# An antibody Fv against an ABM domain-containing protein

An aspartate stands near the start of a helix on the target, an ABM domain-containing protein, offering its carboxylate to any approaching binder. Around it lie small polar side chains, an exposed isoleucine and alanine, and a cluster of charges. All structures and binding outcomes here come from computational prediction, and none has been measured in an assay.

Target sequence: MTISVIANIKAKSDQKETLEALLKSVIEPTLQEEGCLKYELYISENDSSRYFFLEEWRSREDLNIHLASDYIQSLFGNIQSLIESSDIVEIKKI

Starting antibody Fv: VH: QVQLQQPGAELVKPGASVKLSCKASGYTSKYTGIHWVKQRPGRGLEWIGRIDLGNGGTAYNEKFKSKATLTVDKPSSTAYMALSSLTSADSAVYYCARLLVLGGTLTFYWGQGTTLTVSS VL: QAVVTQESALTTSPGETVTLTCRSSTGAVTDNNVANWVQEKPDHLFTGLIGGMNKRAPGVPARFSGSLIGDKAALTITGGQTEDEAIYFCALFYDFFWVFGGGTKLTVL

Predicted structure:
């Protein structure tokens, strides 16, 4: 069963450009993972410092492989000082 | 493909410091992580920490935070682990390893290890 | 600090099925621990067998499988062979760090 994820990431007011560059940098390697079905980055039309990843993963195991990868672990470490908040949720179509 | 090169052995005296190297060759990126693992006979493997080759960002096992310091030389794609205040308990084989997503799975790819002997 | 515990030694015979286990001191092992299994053969020859709990690395024989059994990660060797005599380590991921077990010495007689 596929796993759908929304990640909601809010930049600190002076860190938007640095955060955006880091978030963009993981798109291509993520798309190369066999288990990645969708990985898209969006910016809020109502808040230019707020970013969303829309993701779909082939399985729970594939999502967990992604989260444990060195490049995602590096991203998590590098963005902590740049973000005001983050909220990562799994979702289901109803 | 990707290779991790480590010196075979180091001999040091108690109380000294040593700096162990791990040179990555083949494909690397700014996101390439180098993991360090300690192996003593009969004690299994102990994860020491990880360092990013591109930005020097680190994560440590808390047990090793006062013993080990991870650094990188970006131009040579070489990671270093400095071990301080050496005692006989630090005598071990130290591996560097790369964690890769390949063939749909996530696994470690290991260097050959450096045998560190701390002896008077 | 998490501790990962494995059987210290197990003995099997060619053709038999054997299961090695991997326990976490923090509670039940789950898919979030991204269990990895590594084989060590003589002269410090390390080979990754299983990652992501249950996915074989490229080139690893089908007789090796990973799973969850109860509260533990497990490595099952179905129809073990004499060349499977080795030390087997598991590693569990805890959000941003890894913990290895003490290893299981598997003897094939």
């Amino acid at each position: 069963m596929t796993i759908s994820v929304i990640a909601n990431i809010k930049a600190k007011s002076d860190q938007k450009e640095t955060l955006e560059a880091l978030l963009k940098s993981v798109i291509e390697p993520t798309l190369q993972e066999e288990g990645c079905l969708k990985y898209e980055l969006y910016i809020s039309e109502n808040d230019s410092s707020r970013y969303f990843f829309l993701e779909e993963w082939r399985s729970r195991e594939d999502l967990n492989i992604h989260l444990a990868s060195d490049y995602i672990q590096s991203l998590f470490g590098n963005i902590q000082s740049l973000i005001e908040s983050s909220d990562i949720v799994e979702i289901k179509k109803i | 493909q990707v290779q991790l090169q480590q010196p075979g052995a180091e001999l040091v005296k108690p109380g000294a410091s040593v700096k162990l190297s791990c040179k990555a060759s083949g494909y690397t990126s700014k996101y390439t992580g180098i993991h360090w693992v300690k192996q003593r006979p009969g004690r299994g493997l102990e994860w020491i920490g990880r360092i990013d080759l591109g930005n020097g960002g680190t994560a440590y096992n808390e047990k090793f935070k006062s013993k080990a310091t991870l650094t990188v030389d970006k131009p040579s794609s070489t990671a270093y682990m400095a071990l301080s205040s050496l005692t006989s308990a630090d005598s071990a084989v130290y591996y560097c390893a790369r964690l890769l997503v390949l063939g749909g799975t996530l696994t470690f790819y290991w260097g050959q290890g450096t045998t560190l002997t701390v002896s008077s | 600090q998490a501790v990962v515990t494995q059987e210290s030694a197990l003995t099997t015979s060619p053709g038999e099925t054997v299961t090695l286990t991997c326990r976490s001191s923090t509670g039940a092992v789950t898919d979030n621990n991204v269990a990895n299994w590594v084989q060590e053969k003589p002269d410090h020859l390390f080979t990754g067998l299983i990652g992501g709990m249950n996915k074989r690395a490229p080139g690893v024989p089908a007789r090796f499988s990973g799973s969850l059994i109860g509260d533990k990660a497990a490595l099952t060797i179905t129809g073990g062979q004499t060349e499977d005599e080795a030390i087997y380590f598991c590693a569990l991921f805890y959000d941003f760090f890894w913990v290895f077990g003490g290893g299981t010495k598997l003897t094939v007689l």

Residues are numbered sequentially along each chain. The aspartate is target D70, initially hydrogen-bonded to heavy-chain H35 and the backbone of heavy-chain G33. Heavy-chain V101 and L106 rest on target I65, while the light chain reaches from target R58 to Q73. Each trial modifies the incumbent, the best design so far, and is compared with it.

## Trial 1: heavy-chain G57→F, light-chain N32→R and K55→R

Heavy-chain G57 has no stable target contact, and light-chain N32 grazes target N64. Light-chain K55 forms a salt bridge with target D62, rests on I65 and lies near the like charge of R58. The variant is predicted to bind better, and becomes the incumbent with all three edits.

F57 lies against target S74 and G77, while R32 still only grazes N64. R55 keeps the salt bridge and its proximity to R58, trading the I65 contact for a hydrogen bond to target S59. Heavy-chain H35 and R50 gain packing on target D70 and Q73, respectively. An aromatic ring suits the flat surface at a helical glycine, and arginine offers more hydrogen-bond donors than lysine, but the credit cannot be divided.

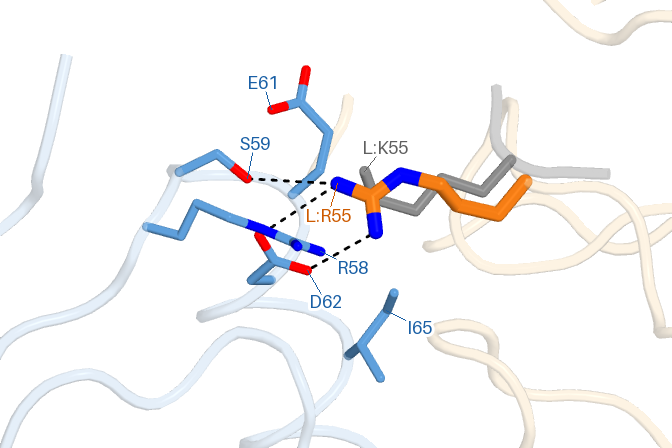
Light-chain K55→R beside target R58, S59, E61, D62 and I65, with the old side chain gray, the new one orange and target residues blue. These views use one predicted model apiece and draw its polar contacts as dashes; the text goes by what most predictions agree on, which may be fewer bonds.

## Trial 2: heavy-chain L99→H

L99, in CDR-H3, packs against target D70. Modelled in complex with the target, the variant appears to be a weaker binder, and the incumbent stays.

H99 makes only marginal contact with D70, and heavy-chain V101 loses target I65, although new packing appears elsewhere. Histidine could in principle pair with a carboxylate, but leucine's shape seems to matter more here.

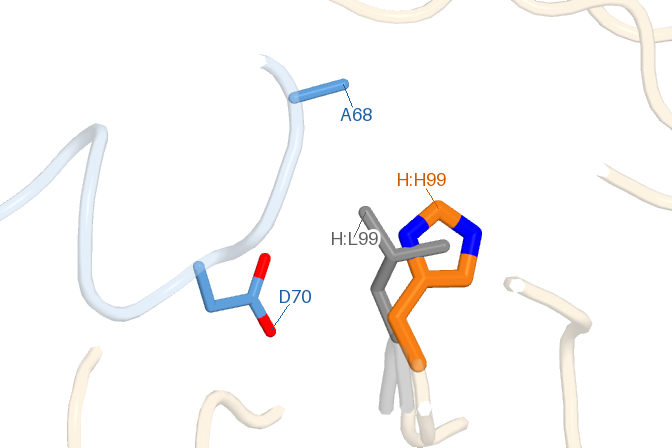
Heavy-chain L99→H beside target A68 and D70.

## Trial 3: heavy-chain F57→K, light-chain F96→L

Heavy-chain F57 covers target S74 and G77, and light-chain F96 brushes target Q73. Together the edits make for a far worse predicted binder and are dropped.

K57 lies against target N78 instead, L96 remains peripheral, and heavy-chain R50 loses its packing on Q73. Uncovering the flat patch is a plausible cause, though the light-chain edit may contribute.

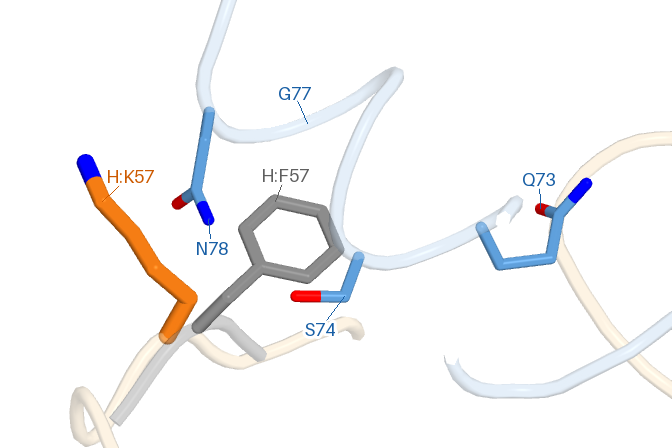
Heavy-chain F57→K with target Q73, S74, G77 and N78.

## Trial 4: heavy-chain Y31→G, light-chain N54→S

Heavy-chain Y31 hydrogen-bonds to target S25 and packs against S25 and Y71. Light-chain N54 has no lasting contact. The prediction for this variant is stronger binding, so both edits enter the incumbent.

G31 makes a backbone-to-backbone hydrogen bond with target Y71. S54 hydrogen-bonds to target E61, and light-chain R55 adds a salt bridge to the same glutamate. Losing the ring may let CDR-H1 settle closer, or better pairing of E61 may outweigh the loss. Either way, a side chain with several contacts is not necessarily indispensable.

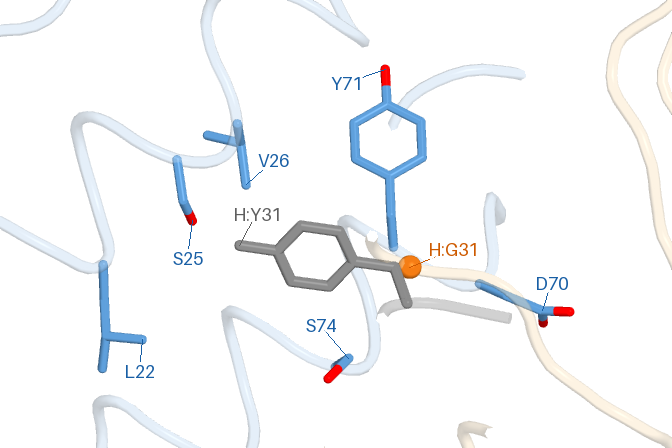
Heavy-chain Y31→G with target L22, S25, V26, D70, Y71 and S74.

## Trial 5: heavy-chain F57→Y and T105→I, light-chain F96→V

Heavy-chain F57 rests on target S74 and G77. Heavy-chain T105 skims target I65, as light-chain F96 does Q73. In the modelled complex the variant seems a weaker binder, and it is set aside.

Y57 preserves the ring's contacts and V96 stays marginal. I105 drifts from the target, and neighbouring heavy-chain G104 loses its backbone hydrogen bond to target E34, while light-chain R55 regains I65. A disturbed CDR-H3 could explain the result, but no edit is isolated.

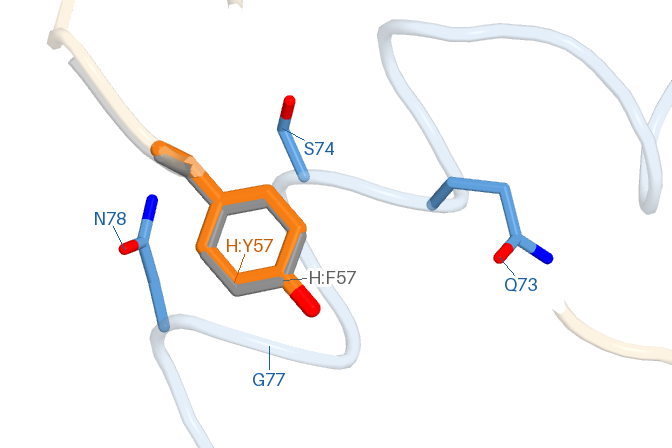
Heavy-chain F57→Y with target Q73, S74, G77 and N78.

## Trial 6: heavy-chain D52→E

In the incumbent, D52 of CDR-H2 only just reaches target S74. Lengthening it leaves predicted binding about the same, and D52 is retained.

E52 both hydrogen-bonds to S74 and packs against it. The cost of ordering a more flexible side chain may cancel what these contacts provide.

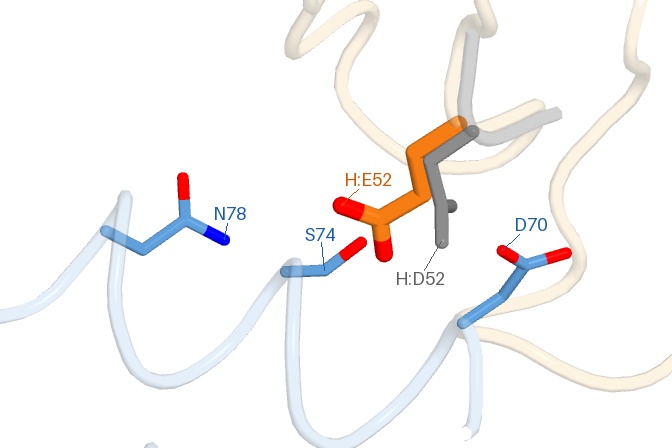
Heavy-chain D52→E near target D70, S74 and N78.

## Trial 7: light-chain G52→Y

G52, in CDR-L2, sits at the edge of contact with target E61 and I65. The variant is predicted to bind far worse and is discarded.

No reliable placement on the target emerges, so there are no new contacts to interpret. The loop may lack room for a large side chain, or may need a backbone conformation that favors glycine.

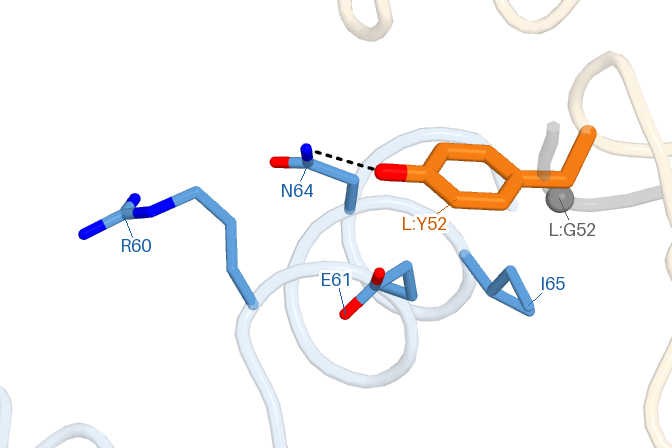
Light-chain G52→Y with target R60, E61, N64 and I65.

## Trial 8: heavy-chain N55→D

N55, which initially reached target N78, hydrogen-bonds to target S74 in the incumbent. Modelled with the target, the variant looks like a stronger binder, and it becomes the incumbent.

D55 hydrogen-bonds to N78. Aspartate has nearly the shape of asparagine, but its charged oxygens are stronger acceptors and may pair better with the target's amide. As the only edit, it earns the credit.

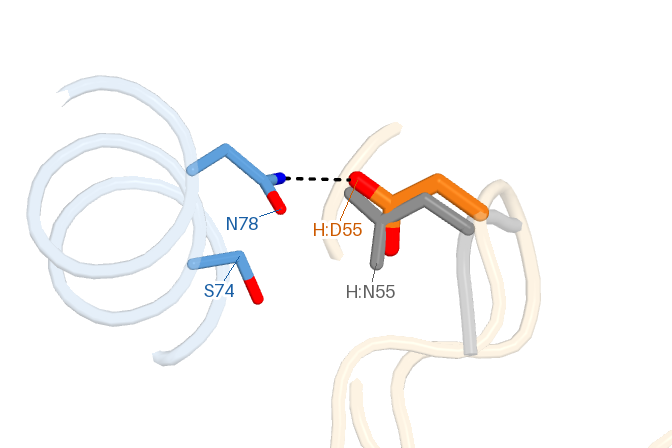
Heavy-chain N55→D beside target S74 and N78.

## Trial 9: heavy-chain F57→E and G103→P

F57 covers target S74 and G77, while G103, in CDR-H3, lightly touches target E34. The pair makes for a far poorer predicted binder and is not kept.

The complex has no dependable geometry. Glutamate replaces the ring with another charge near heavy-chain D52 and D55, and proline constrains the backbone beside the G104 hydrogen bond. Either could be responsible.

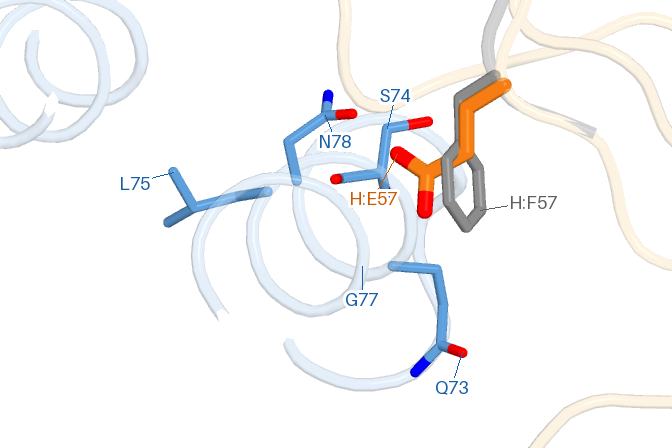
Heavy-chain F57→E, with the variant laid onto the earlier design's pose, near target Q73, S74, L75, G77 and N78.

## Trial 10: heavy-chain S29→L and V101→I

S29 makes no persistent target contact, and V101 packs against target E33 and I65. The variant is expected to bind about as well as the incumbent, which stays.

L29 also stays clear of the target, and I101 keeps valine's partners. The bond from heavy-chain G104 to target E34 disappears without an evident net penalty. Position 101 seems to accept either branched side chain.

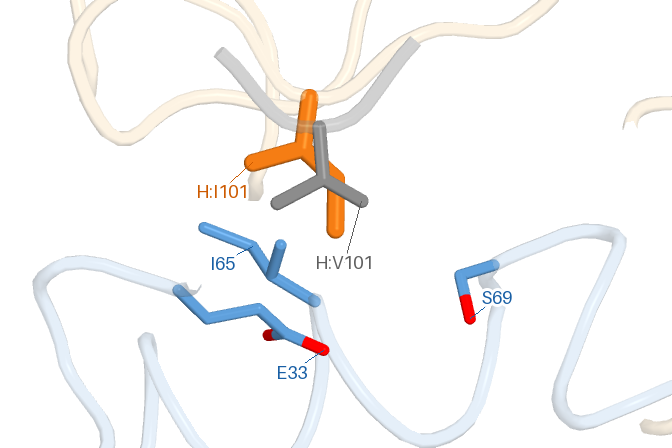
Heavy-chain V101→I with target E33, I65 and S69.

## Trial 11: heavy-chain T32→I and R50→H

T32 has no regular target partner. R50 now packs against target D70, forms a salt bridge with it and hydrogen-bonds to target S74. The modelled variant appears a far weaker binder, and neither edit is kept.

I32 makes no stable contact, and H50 retains only the packing. Heavy-chain D52 and light-chain D95 lose their hydrogen bonds to target S74 and Q73, while heavy-chain D55 and light-chain F96 take up those partners. Histidine, shorter and mostly neutral, probably cannot replace the ion pair, though T32→I may share the blame.

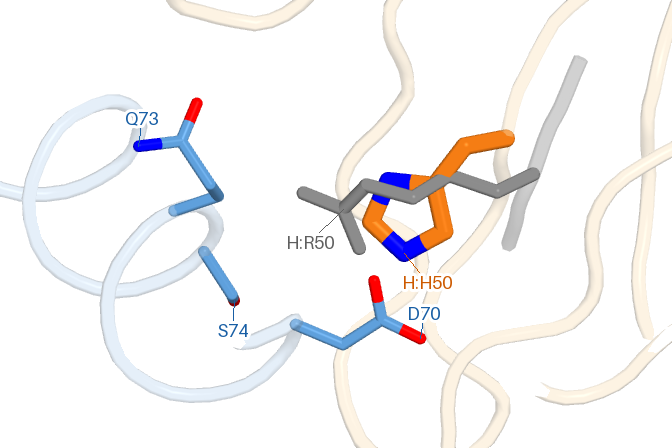
Heavy-chain R50→H with target D70, Q73 and S74.

## Trial 12: heavy-chain V101→I, light-chain M53→I and D95→N

Heavy-chain V101 contacts target E33 and I65. Light-chain M53 lies along target E61, and light-chain D95 has a backbone hydrogen bond to target Q73. These edits leave predicted binding essentially unchanged and are not adopted.

I101 adds target S69 to its partners, while I53 and N95 keep only slight contact with theirs. Light-chain V34 gains target I65, and light-chain F96 gains G77 and a backbone hydrogen bond to Q73. Gains and losses may balance.

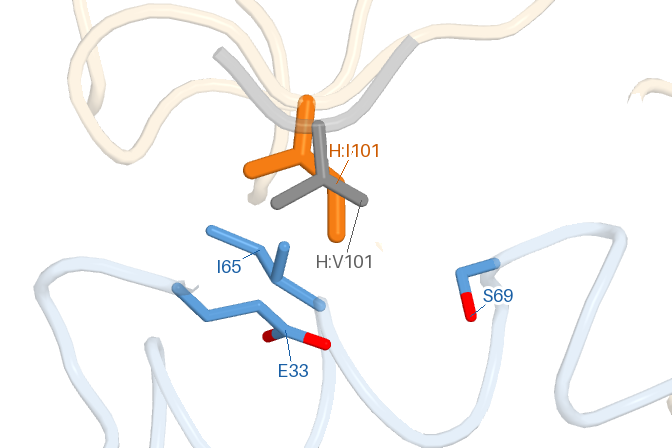
Heavy-chain V101→I beside target E33, I65 and S69.

## Trial 13: heavy-chain R50→T and D55→L, light-chain D95→L

Heavy-chain R50 holds target D70 and S74, heavy-chain D55 bonds to N78, and light-chain D95 has its backbone bond to Q73. The prediction is much weaker binding, and the incumbent stands.

T50 and L55 lose steady contact, and L95 merely grazes Q73. In CDR-H3, heavy-chain L99, V101 and G104 lose target D70, E33 and E34, respectively. Light-chain R32 finds a salt bridge with target E90 but also approaches the positive R60. Stripping several polar links at once probably loosens the heavy chain's hold.

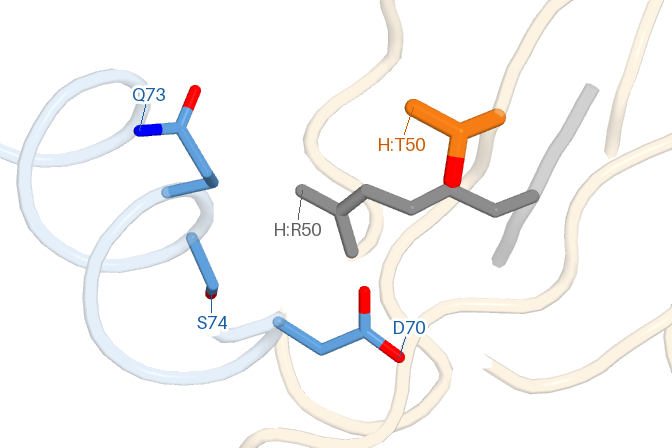
Heavy-chain R50→T with target D70, Q73 and S74.

## Trial 14: light-chain M53→I

M53, in CDR-L2, packs against target E61. In the modelled complex this variant seems a weaker binder, so methionine stays.

I53 scarcely reaches E61, although light-chain V34 again gains target I65. Long, flexible methionine probably follows the glutamate's side chain better than branched isoleucine does. The companion edits in trial 12 may have offset this cost.

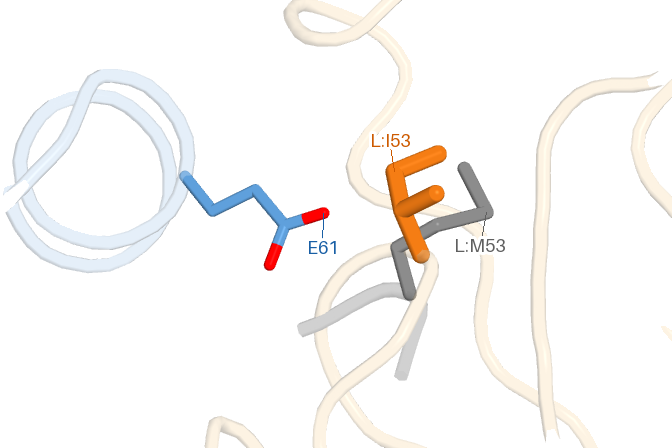
Light-chain M53→I beside target E61.

## Trial 15: heavy-chain R50→Q

R50 supplies packing and a salt bridge at target D70, plus a hydrogen bond to target S74. Glutamine makes for a far worse predicted binder and is rejected.

Q50 hardly contacts D70, and the surrounding hydrogen bonds rearrange as in trial 11. This single edit shows that polarity alone does not suffice. Together with the histidine and threonine variants, it suggests a need for arginine's reach and positive charge.

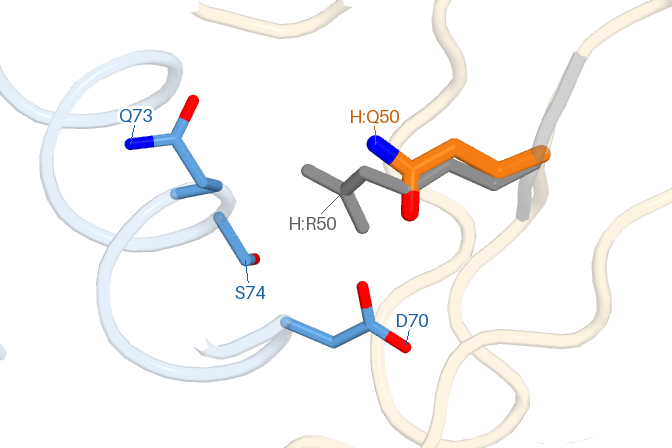
Heavy-chain R50→Q with target D70, Q73 and S74.

## Trial 16: heavy-chain T105→Y, light-chain S54→G

Heavy-chain T105 brushes target I65, and light-chain S54 hydrogen-bonds to target E61. The variant is predicted to bind far worse, leaving the incumbent in place.

Its position on the target is uncertain. Glycine removes the hydroxyl that served E61, and tyrosine may crowd CDR-H3, but their effects cannot be separated.

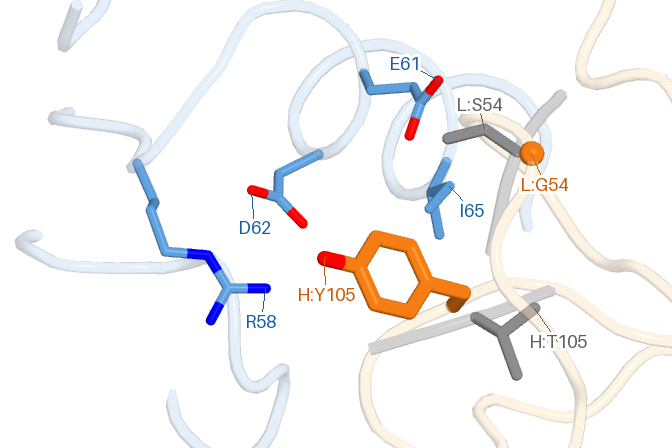
Heavy-chain T105→Y and light-chain S54→G, with the variant laid onto the earlier design's pose, near target R58, E61, D62 and I65.

## Trial 17: heavy-chain S29→L, light-chain M53→I and F97→Q

Of the three original residues, only light-chain M53 has a steady contact, with target E61. Modelled against the target, the variant appears to bind more weakly and is not carried forward.

L29 and Q97 remain out of contact, I53 largely lets go of E61, and light-chain V34 gains target I65. This mirrors trial 14, so M53→I could account for the decline.

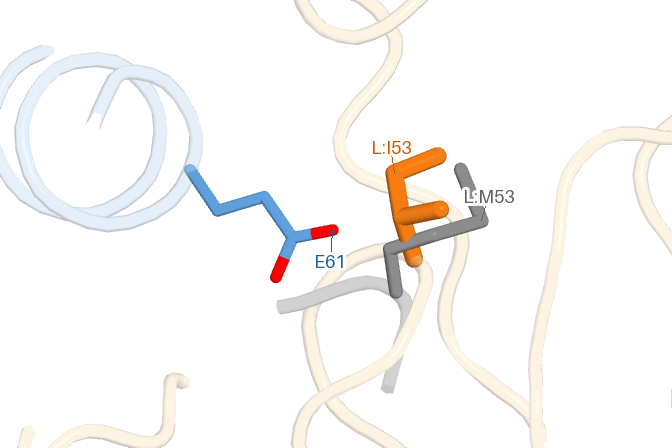
Light-chain M53→I with target E61.

## Trial 18: light-chain G52→L and D95→A

G52 skims target E61 and I65, and D95 bonds to target Q73 through its backbone. The edits yield a worse predicted binder and are dropped.

L52 packs against I65, and A95 keeps the backbone bond, which needs no particular side chain. Light-chain R32 again meets target E90 and R60, but heavy-chain H35 and L99 lose their packing on D70, and V101 loses E33. As with tyrosine, bulk at position 52 may displace the Fv, although D95→A could contribute.

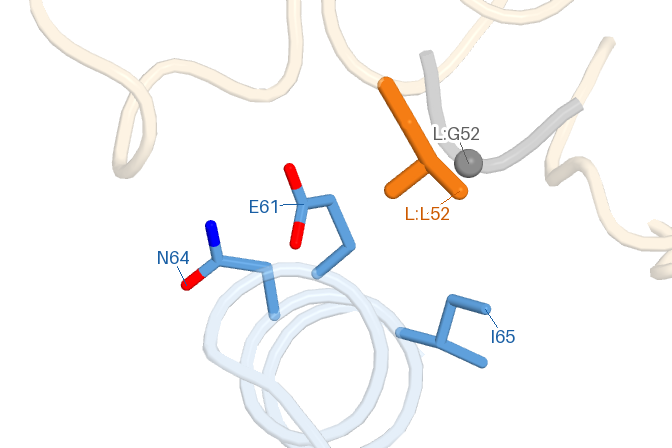
Light-chain G52→L with target E61, N64 and I65.

## The resulting design and what the target wants

The best design overall is the incumbent from trial 8. It carries heavy-chain Y31→G, N55→D and G57→F, with light-chain N32→R, N54→S and K55→R. It is predicted to bind far better than the starting design, with a confidently modelled interface.

Final design: VH: QVQLQQPGAELVKPGASVKLSCKASGYTSKGTGIHWVKQRPGRGLEWIGRIDLGDGFTAYNEKFKSKATLTVDKPSSTAYMALSSLTSADSAVYYCARLLVLGGTLTFYWGQGTTLTVSS VL: QAVVTQESALTTSPGETVTLTCRSSTGAVTDRNVANWVQEKPDHLFTGLIGGMSRRAPGVPARFSGSLIGDKAALTITGGQTEDEAIYFCALFYDFFWVFGGGTKLTVL

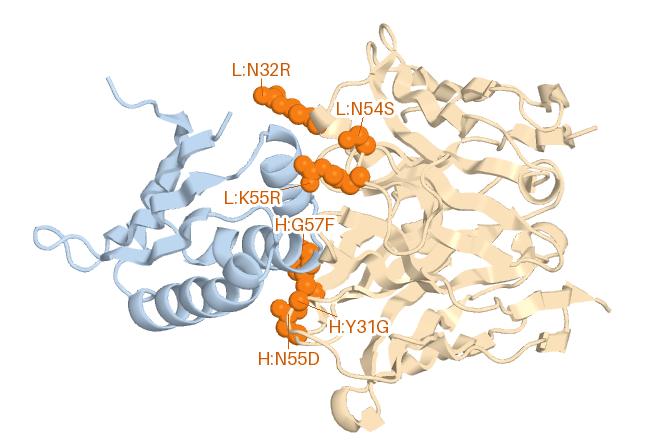
The whole final complex, with the target pale blue, the binder pale orange and side chains that differ from the start as orange spheres.

The predictions favor enclosing target D70, with arginine at heavy-chain 50 for the salt bridge, H35 and the G33 backbone for hydrogen bonds, and leucine at 99 for packing. Further along the helix, they favor aspartate at heavy-chain 55 facing target N78 and, on evidence from combined edits, phenylalanine at 57 over S74 and G77. Either acidic residue serves at heavy-chain 52.

The target's I65 and A68 patch takes nonpolar side chains: valine or isoleucine at heavy-chain 101, heavy-chain L106, and light-chain V34 and F93. Around target E61 and D62, the favored light-chain arrangement is methionine at 53 for packing, serine at 54 as a donor and arginine at 55 for charge.

The predictions disfavor shorter, neutral replacements for heavy-chain R50, histidine at heavy-chain 99, bulk at light-chain 52 and isoleucine alone at light-chain 53. Charge at heavy-chain 57, proline at 103 and larger residues at 105 are also suspect, though tested only alongside other edits. An added contact counts for little in these models if it disturbs the fit around target D70.